# Side-chain changes at the interface of a nanobody and an actinomycete transcriptional regulator

Target sequence: MRRLGELEAEIMDCLWKWGRPATVREVVDDINAHRPAAYTTVMTVATILYNKGWLTREKQGQAWLYTPVRSREAYSAALMEDALAASEDRSAALVHFVEGMTDDEVSALREALRSTGRGL

Starting nanobody sequence: DVQLVESGGGLVNPGGSLRLSCAASGRISDDDIIGWFRQAPGKEREFVVAILGDLALQDAVSLEGRFTISRDNAKNTVYLQINSLRPEDTAVYYCASARYDGDGGFPYPEKYDYWGQGTLVTVSS

In silico complex, binder last:
């Protein structure tokens, strides 16, 4: 899976934090609160994200409403899978990953394994 | 490395049309941006339009629909169709390529890694 570029990440961050469909105008206004971003540039990159399957869209009046295809957590999980797949020894990579975890993270991992039925 | 060669420039009358070609020596993938820039005498390079896959990438500046970009994968070539030519369109036109990186930088010349040598378009006054 390809990592998001800077503007792509900003667009996705807006949509993920709102948790609802949104227009390019709403995204542009949010980004411009922190740095200048041209409407046409943001619209173009949102269209690219749509064409590449990152967003769905639905017409409402004269504007498109965009929605992420994946949650932020599903995207993060896909990145983690790619990183693991790049390892020559996946079991060793997992051991190192777990050894670096905080106690809170280990507890979360145990709960995830139990709740998904993948615990051993 | 990709080599880009522009062609199709020349002298045209106002109101005329011209099609520029950008032939690439290497394969252009769907993740490569091919952009057209122009440079009039004494001015900075100006973004015209770019293409990523089948999607035209435009900036805010009005071109009034006079510029159309297209791609022929079989010929590994990108085209710029220029209609209703005006004297202010007189410039050297360059094509350029870059890998799409998702940062929104496609209108800026410094984001492009490979450049053609340019083709001169002259619109008679």
């Amino acid at each position: 899976m390809r990592r998001l570029g800077e503007l792509e990440a900003e667009i996705m961050d807006c949509l993920w934090k709102w948790g609802r469909p949104a227009t390019v105008r709403e995204v542009v206004d949010d980004i411009n609160a922190h740095r200048p971003a041209a409407y046409t540039t943001v619209m173009t990159v949102a269209t690219i994200l749509y064409n590449k399957g990152w967003l769905t869209r639905e017409k409402q009046g004269q504007a498109w409403l965009y929605t992420p295809v994946r949650s932020r957590e599903a995207y993060s999980a896909a990145l983690m899978e790619d990183a693991l797949a790049a390892s020559e020894d996946r079991s060793a990579a997992l051991v190192h990953f777990v050894e670096g975890m905080t106690d809170d993270e280990v507890s979360a991992l145990r709960e995830a394994l139990r709740s998904t039925g993948r615990g051993l | 490395d990709v080599q880009l060669v522009e062609s199709g420039g020349g002298l045209v009358n106002p109101g005329g049309s011209l099609r520029l070609s950008c032939a690439a020596s290497g394969r252009i993938s769907d993740d490569d941006i091919i952009g057209w820039f122009r440079q009039a005498p004494g001015k900075e390079r100006e973004f015209v339009v770019a293409i990523l896959g089948d999607l035209a990438l435009q900036d805010a500046v009005s071109l009034e629909g006079r510029f159309t970009i297209s791609r022929d994968n079989a010929k590994n070539t990108v085209y710029l169709q220029i209609n209703s030519l005006r004297p202010e369109d007189t410039a050297v036109y360059y094509c350029a390529s870059a890998r799409y990186d998702g940062d929104g930088g496609f209108p800026y010349p410094e984001k492009y890694d490979y450049w053609g040598q340019g083709t001169l378009v002259t619109v008679s006054s």

The target was a transcriptional regulator from Actinomycetes, or possibly one domain of it. Its binding site comprised the loop residue Gly5 and two helical stretches: Glu6, Leu7 and Glu8, and a surface formed by Thr40, Thr41, Thr44, Val45, Thr47, Ile48, Asn51 and Lys52. The nanobody initially met this site through all three complementarity-determining regions (CDRs) and framework residue Ala60.

All structures and binding outcomes here were computed, and none was measured experimentally. At each step, a script altered the best design so far, termed the parent. Numbering is sequential along each chain and follows no antibody scheme. Changed residues always belong to the binder.

## Step 1

Leucine 52 was changed to glutamine and glycine 102 to arginine. In CDR2, Leu52 had rested against target Ile48, while Gly102 in CDR3 had formed backbone-to-backbone hydrogen bonds with target Leu7 and Glu8. The pair was predicted to weaken binding greatly, and no reliable pose emerged. Lost hydrophobic packing or crowding of the backbone contact could each have been responsible.

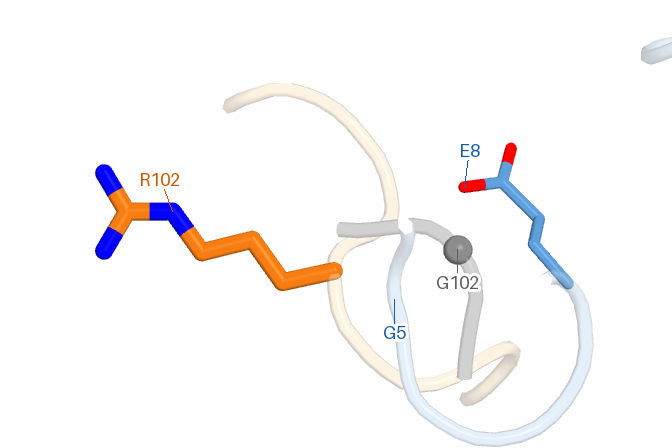
Glycine 102 (gray) to arginine (orange), overlaid on the parent's pose, with target Gly5 and Glu8 (blue). In every panel, a dashed line is a polar contact in that particular model; the text counts only contacts that most of the models share.

## Step 2

Glycine 104, a CDR3 residue that grazed target Leu7, Thr41 and Val45, was changed to arginine. Carrying this change, the binder formed a far weaker modelled interaction than the parent. It could not be placed with confidence, perhaps because the space beside these residues was too small for a long side chain.

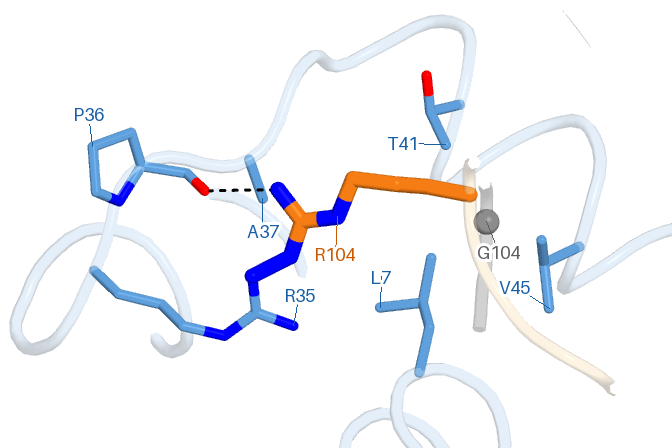
Glycine 104 to arginine, with target residues including Leu7, Thr41 and Val45.

## Step 3

The same lightly contacting glycine 104 was changed to phenylalanine. With this ring present, the binder's hold was expected to loosen. Phe104 packed against target Thr41, and binder Tyr100 gained contact with target Lys52, but binder Leu57 lost target Thr44 and Gly102 lost its bond to target Leu7. Accommodating bulk here apparently disturbed existing contacts.

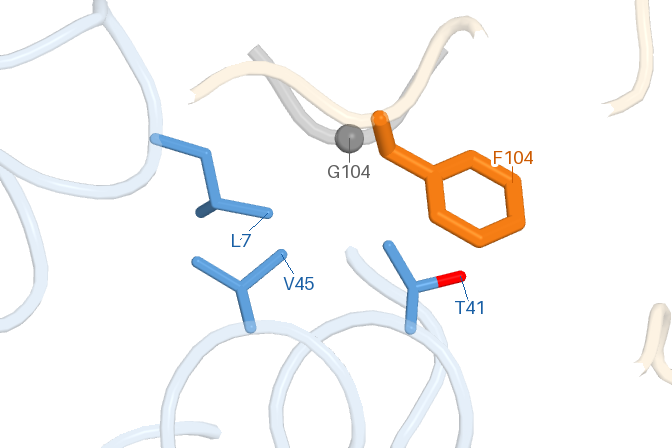
Glycine 104 to phenylalanine, with target Leu7, Thr41 and Val45.

## Step 4

Aspartate 101 in CDR3, in marginal contact with target Arg2, Gly5 and Glu6, was changed to glycine. The predicted complex was about as tight as that of the parent, which was retained. Gly101 brushed target Gly5, Glu6 and Glu8, and the result suggested that the carboxylate had offered little net benefit.

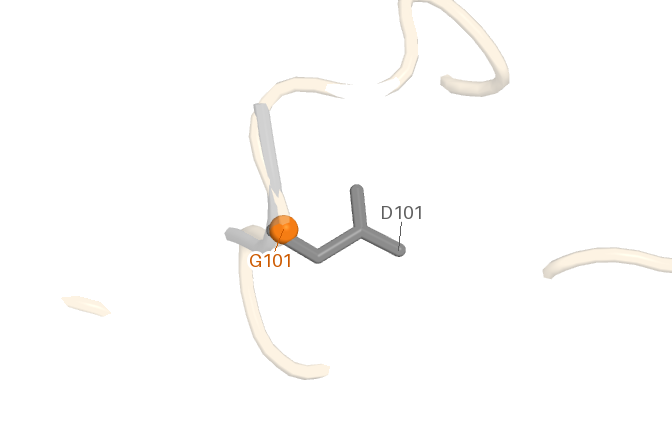
Aspartate 101 to glycine, with no target residue near enough to be drawn.

## Step 5

Glycine 102, bonded to the backbone of target Leu7 and Glu8, was changed to tyrosine. This seemed to diminish computed affinity sharply, leaving no dependable pose. Backbone pairing brings two chains close together, and glycine probably permitted this through its small size and conformational freedom.

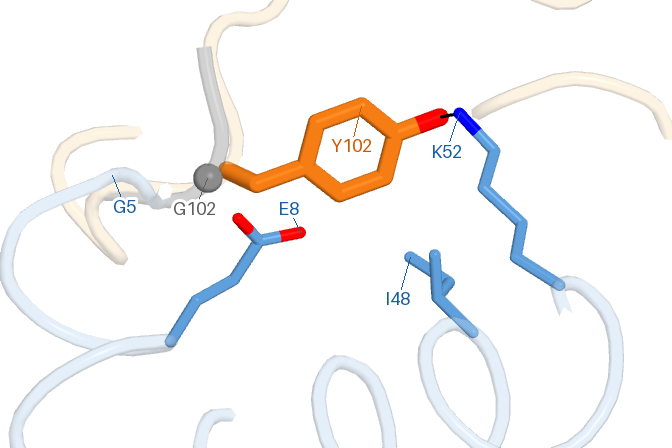
Glycine 102 to tyrosine, with target Gly5, Glu8, Ile48 and Lys52.

## Step 6

Aspartate 31 and tyrosine 100 were both changed to arginine. Asp31 in CDR1 had formed a salt bridge with target Lys52, while Tyr100 in CDR3 had hydrogen-bonded to target Glu8 and packed against Glu8 and Ile48. The changes greatly weakened predicted binding, and the pose became uncertain. Repulsion from Lys52 and loss of the tyrosine contacts were plausible but inseparable causes.

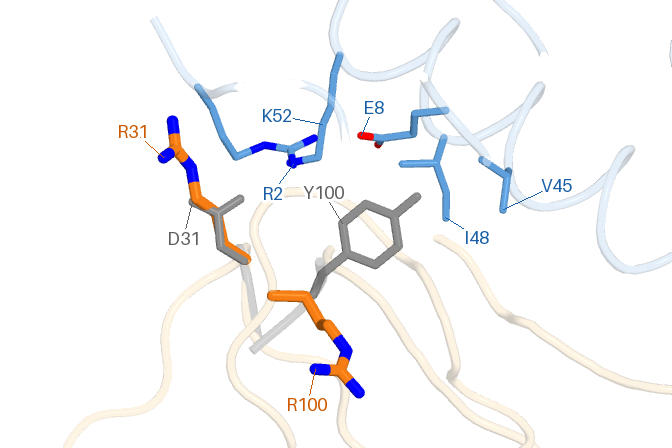
Tyrosine 100 and aspartate 31 to arginine, overlaid on the parent's pose, with target residues including Glu8, Ile48 and Lys52.

## Step 7

Aspartate 103 in CDR3, which lightly touched target Glu6 and Leu7, was changed to histidine. The resulting binder formed a weaker modelled interaction than the parent. His103 packed against target Glu6, so the contacts alone did not explain the decline. The loop may have preferred a small or acidic residue.

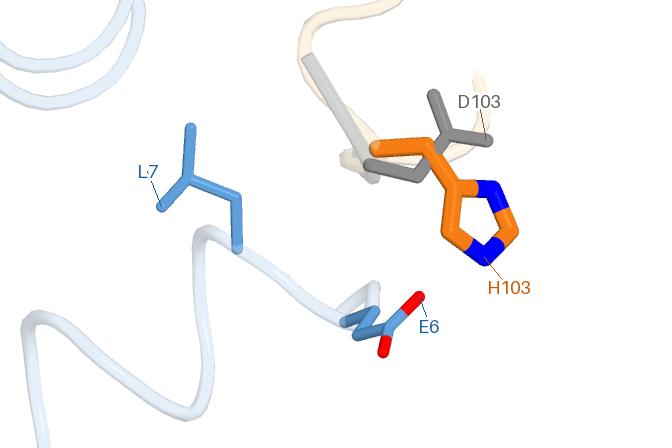
Aspartate 103 to histidine, with target Glu6 and Leu7.

## Step 8

Leucine 55 was changed to asparagine and aspartate 103 to tryptophan. Leu55 in CDR2 had lain against target Thr47 and Ile48, and Asp103 had skirted Glu6 and Leu7. With both changes present, the hold was expected to loosen severely. No credible pose was obtained, and the effect of a polar residue at 55 could not be distinguished from that of bulk at 103.

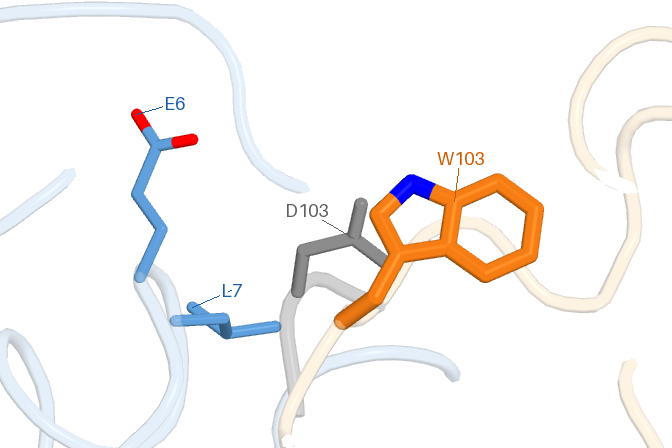
Aspartate 103 to tryptophan, with target Glu6 and Leu7.

## Step 9

In CDR2, glycine 53 was changed to tryptophan and glutamine 58 to histidine. Gly53 had made no consistent contact, and Gln58 had only grazed target Thr40 and Thr44. The complex was predicted to be tighter, and this design became the parent.

Trp53 packed against target Asn51 and Lys52, and His58 made a backbone hydrogen bond to target Thr44, although binder Asp31 lost its salt bridge. A broad indole can cover the aliphatic part of a lysine, which may have helped, but neither change was tested alone.

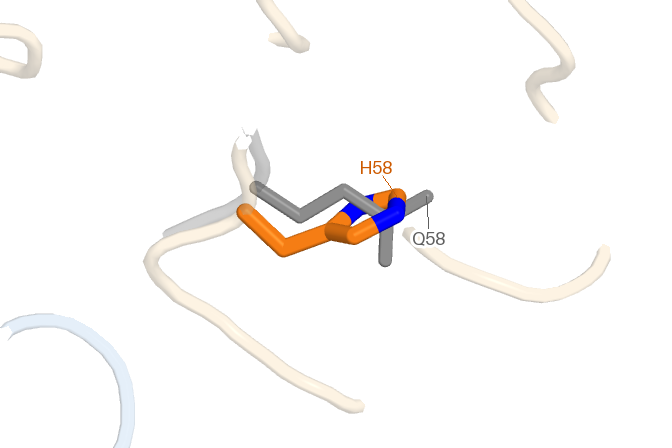
Glutamine 58 to histidine, with no target residue near enough to be drawn.

## Step 10

Aspartate 101, now in faint contact with target Gly5 alone, was changed to glutamine. This appeared to enhance computed affinity and was carried forward. Gln101 merely brushed target Gly5 and Glu6, leaving the gain unexplained by contacts. Since glycine had been neutral in the earlier parent, charge removal was probably not the whole reason.

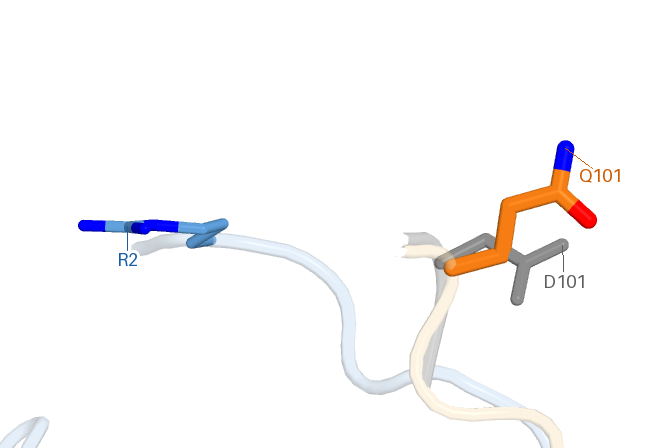
Aspartate 101 to glutamine, with target Arg2.

## Step 11

Tyrosine 100, which spanned target Glu8 and Ile48, was changed to lysine. The change was predicted to weaken binding greatly and yielded no trustworthy pose. Although lysine could in principle pair with Glu8, its flexible chain presumably could not reproduce the packing and hydrogen-bond geometry of tyrosine.

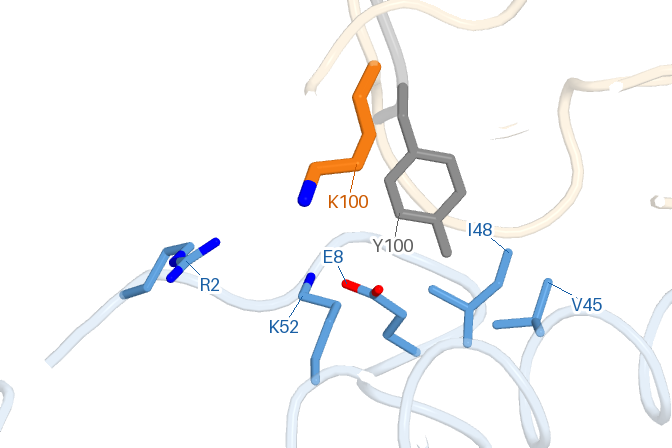
Tyrosine 100 to lysine, overlaid on the parent's pose, with target residues including Glu8 and Ile48.

## Step 12

Aspartate 103, still at the margin of target Glu6 and Leu7, was changed to arginine. Carrying it, the binder formed a much weaker computed interaction and had no well-defined placement. The nearby glutamate did not make a positive charge useful. As with histidine, greater size or loss of the carboxylate may have unsettled the loop.

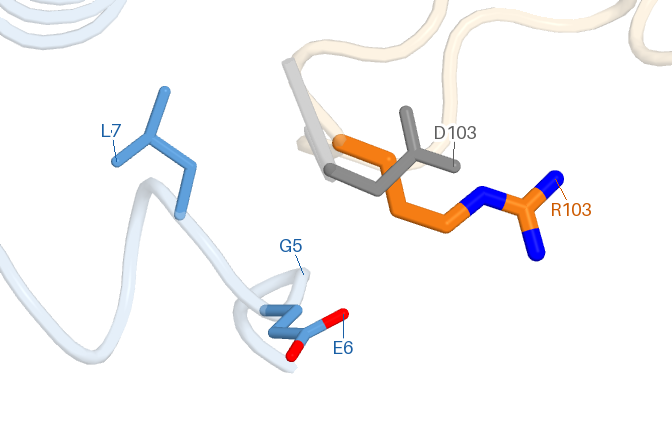
Aspartate 103 to arginine, with target Gly5, Glu6 and Leu7.

## Step 13

Leucine 52, which rested on target Ile48, was changed to phenylalanine. With this change present, the hold was expected to loosen. Phe52 contacted target Ile48 and Lys52, but neighbouring binder Trp53 lost its packing against Asn51 and Lys52. The adjacent rings seemed to compete for the same surface.

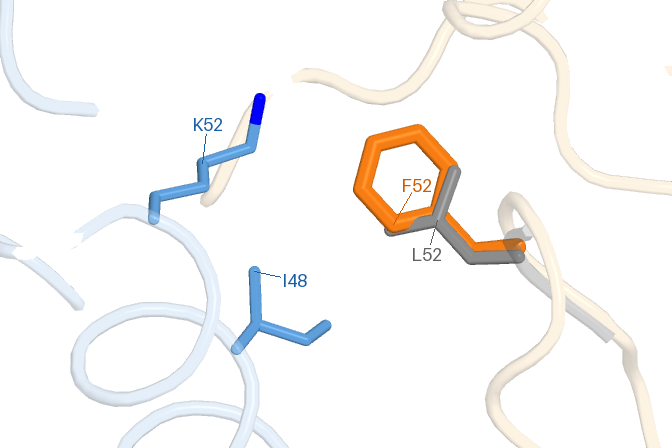
Leucine 52 to phenylalanine, with target Ile48 and Lys52.

## Step 14

Proline 107 in CDR3, which only just reached target Thr41, was changed to histidine. The modelled complex was likely looser than the parent's. His107 kept the same slight contact, so the interface offered no explanation. The rigidity of proline may have supported the loop's shape.

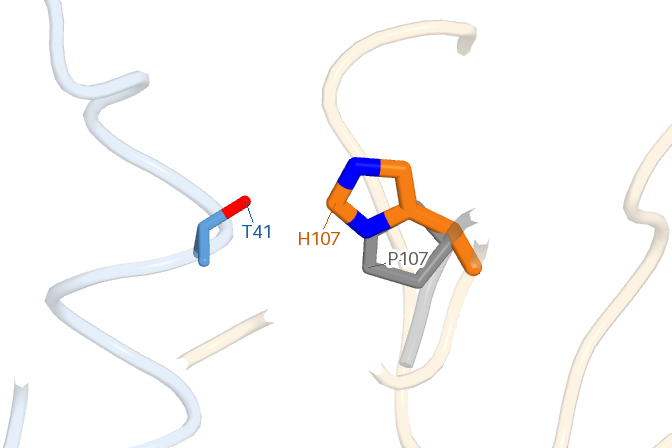
Proline 107 to histidine, with target Thr41.

## Step 15

Leucine 57 was changed to glycine and glycine 102 to glutamate. Leu57 in CDR2 had covered target Thr44 and Ile48, while Gly102 in this parent paired with the backbone of target Glu6, Leu7 and Glu8. Together the changes seemed to diminish predicted affinity drastically, with no reliable pose. Lost packing, crowding and repulsion from the target glutamates could all have contributed.

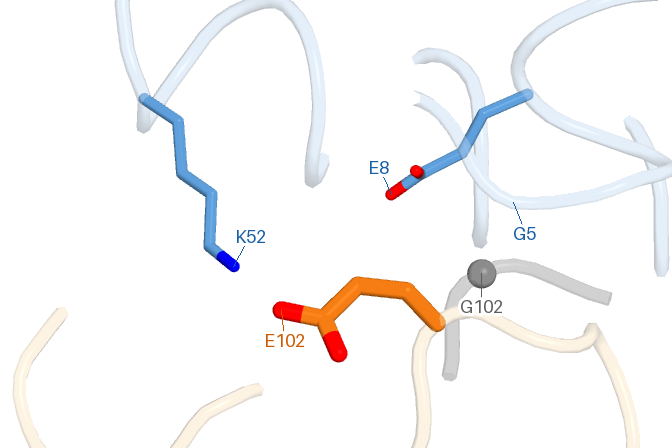
Glycine 102 to glutamate, with target Gly5, Glu8 and Lys52.

## Step 16

Phenylalanine 106 in CDR3, which lay against target Thr41 and Thr44, was changed to tyrosine. This improved predicted binding and gave the next parent. Tyr106 preserved both packing contacts and added a hydrogen bond to Thr44. Threonine offers both a methyl and a hydroxyl group, so a ring bearing its own hydroxyl probably matched this surface better.

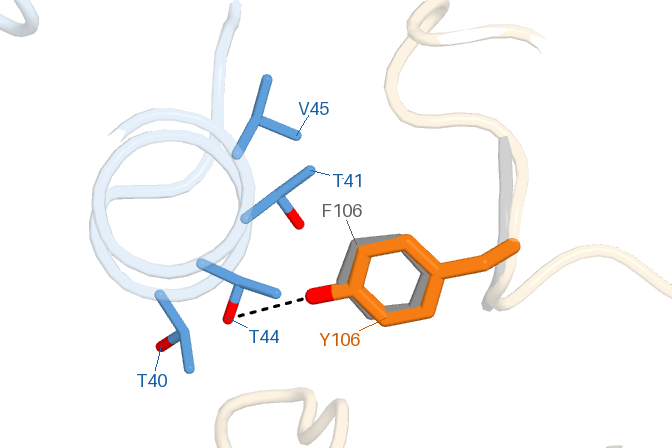
Phenylalanine 106 to tyrosine, with target Thr40, Thr41, Thr44 and Val45.

## Step 17

Tyrosine 100, still hydrogen-bonded to target Glu8 and packed against Glu8 and Ile48, was changed to phenylalanine. This binder formed a far weaker modelled interaction than the parent and could not be positioned confidently. Because only the hydroxyl had been removed, its bond to Glu8 was probably central to the tyrosine's contribution.

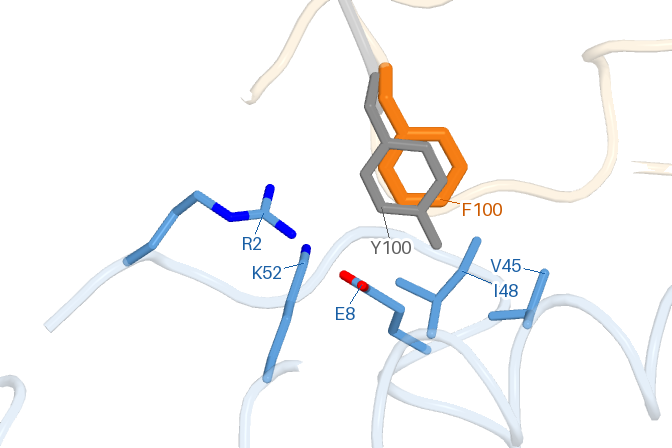
Tyrosine 100 to phenylalanine, with target residues including Glu8 and Ile48.

## Step 18

Aspartate 59 was changed to glutamate and glycine 102 to asparagine. Asp59 in CDR2 had grazed target Thr40, and Gly102 had paired with the target backbone from Glu6 to Glu8. With both present, the hold was expected to loosen greatly, and no convincing pose emerged. Step 5 made the loss of glycine the likelier cause, although Glu59 could not be excluded.

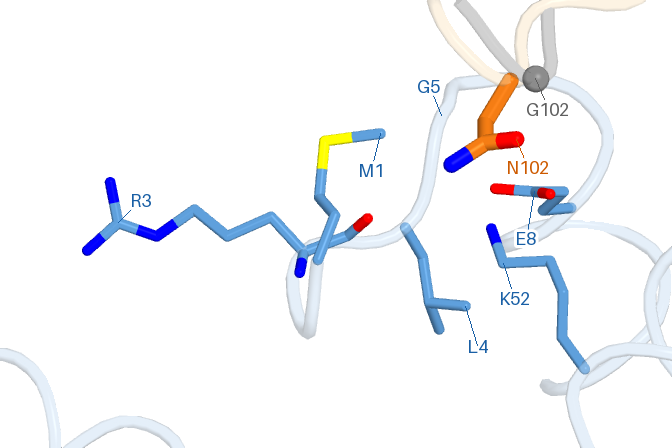
Glycine 102 to asparagine, overlaid on the parent's pose, with target residues including Gly5 and Glu8.

## The final design and the target's preferences

The best design arose in step 16 and carried glycine 53 to tryptophan, glutamine 58 to histidine, aspartate 101 to glutamine and phenylalanine 106 to tyrosine. It was predicted to bind far better than the starting nanobody, with moderate confidence in the modelled interface.

Final sequence: DVQLVESGGGLVNPGGSLRLSCAASGRISDDDIIGWFRQAPGKEREFVVAILWDLALHDAVSLEGRFTISRDNAKNTVYLQINSLRPEDTAVYYCASARYQGDGGYPYPEKYDYWGQGTLVTVSS

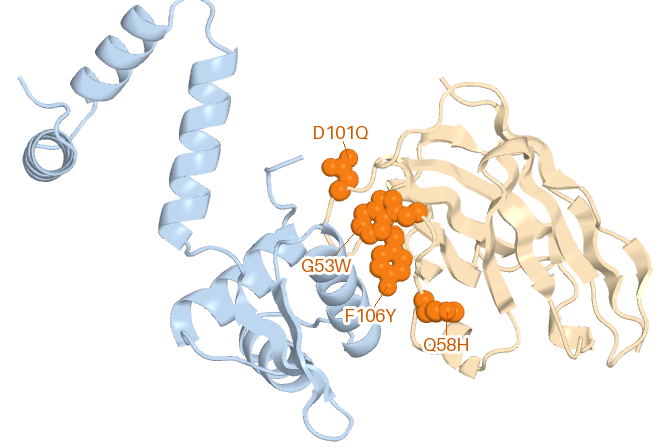
The final complex, with the target in pale blue, the binder in pale orange and side chains differing from the start as orange spheres.

In CDR2, the predictions favored a hydrophobic cluster around target Ile48, formed by binder Leu52, Trp53, Leu55 and Leu57, with Trp53 also reaching target Asn51 and Lys52. The benefit of Trp53 was seen only alongside His58, and Leu55 and Leu57 were never changed alone. Framework Leu63 added packing against target Thr40.

In CDR3, they favored tyrosine at 100 for its hydrogen bond to target Glu8, glycine at 102 for backbone pairing with target Glu6 to Glu8, and tyrosine at 106 against target Thr41 and Thr44. Glutamine was preferred at 101, and Asp103, Gly104 and Pro107 were best retained despite their sparse contacts. The predictions argued against enlarging binder positions 102 to 104, placing a second aromatic ring at 52 beside Trp53, or exchanging Tyr100 for either a positive charge or a ring without a hydroxyl.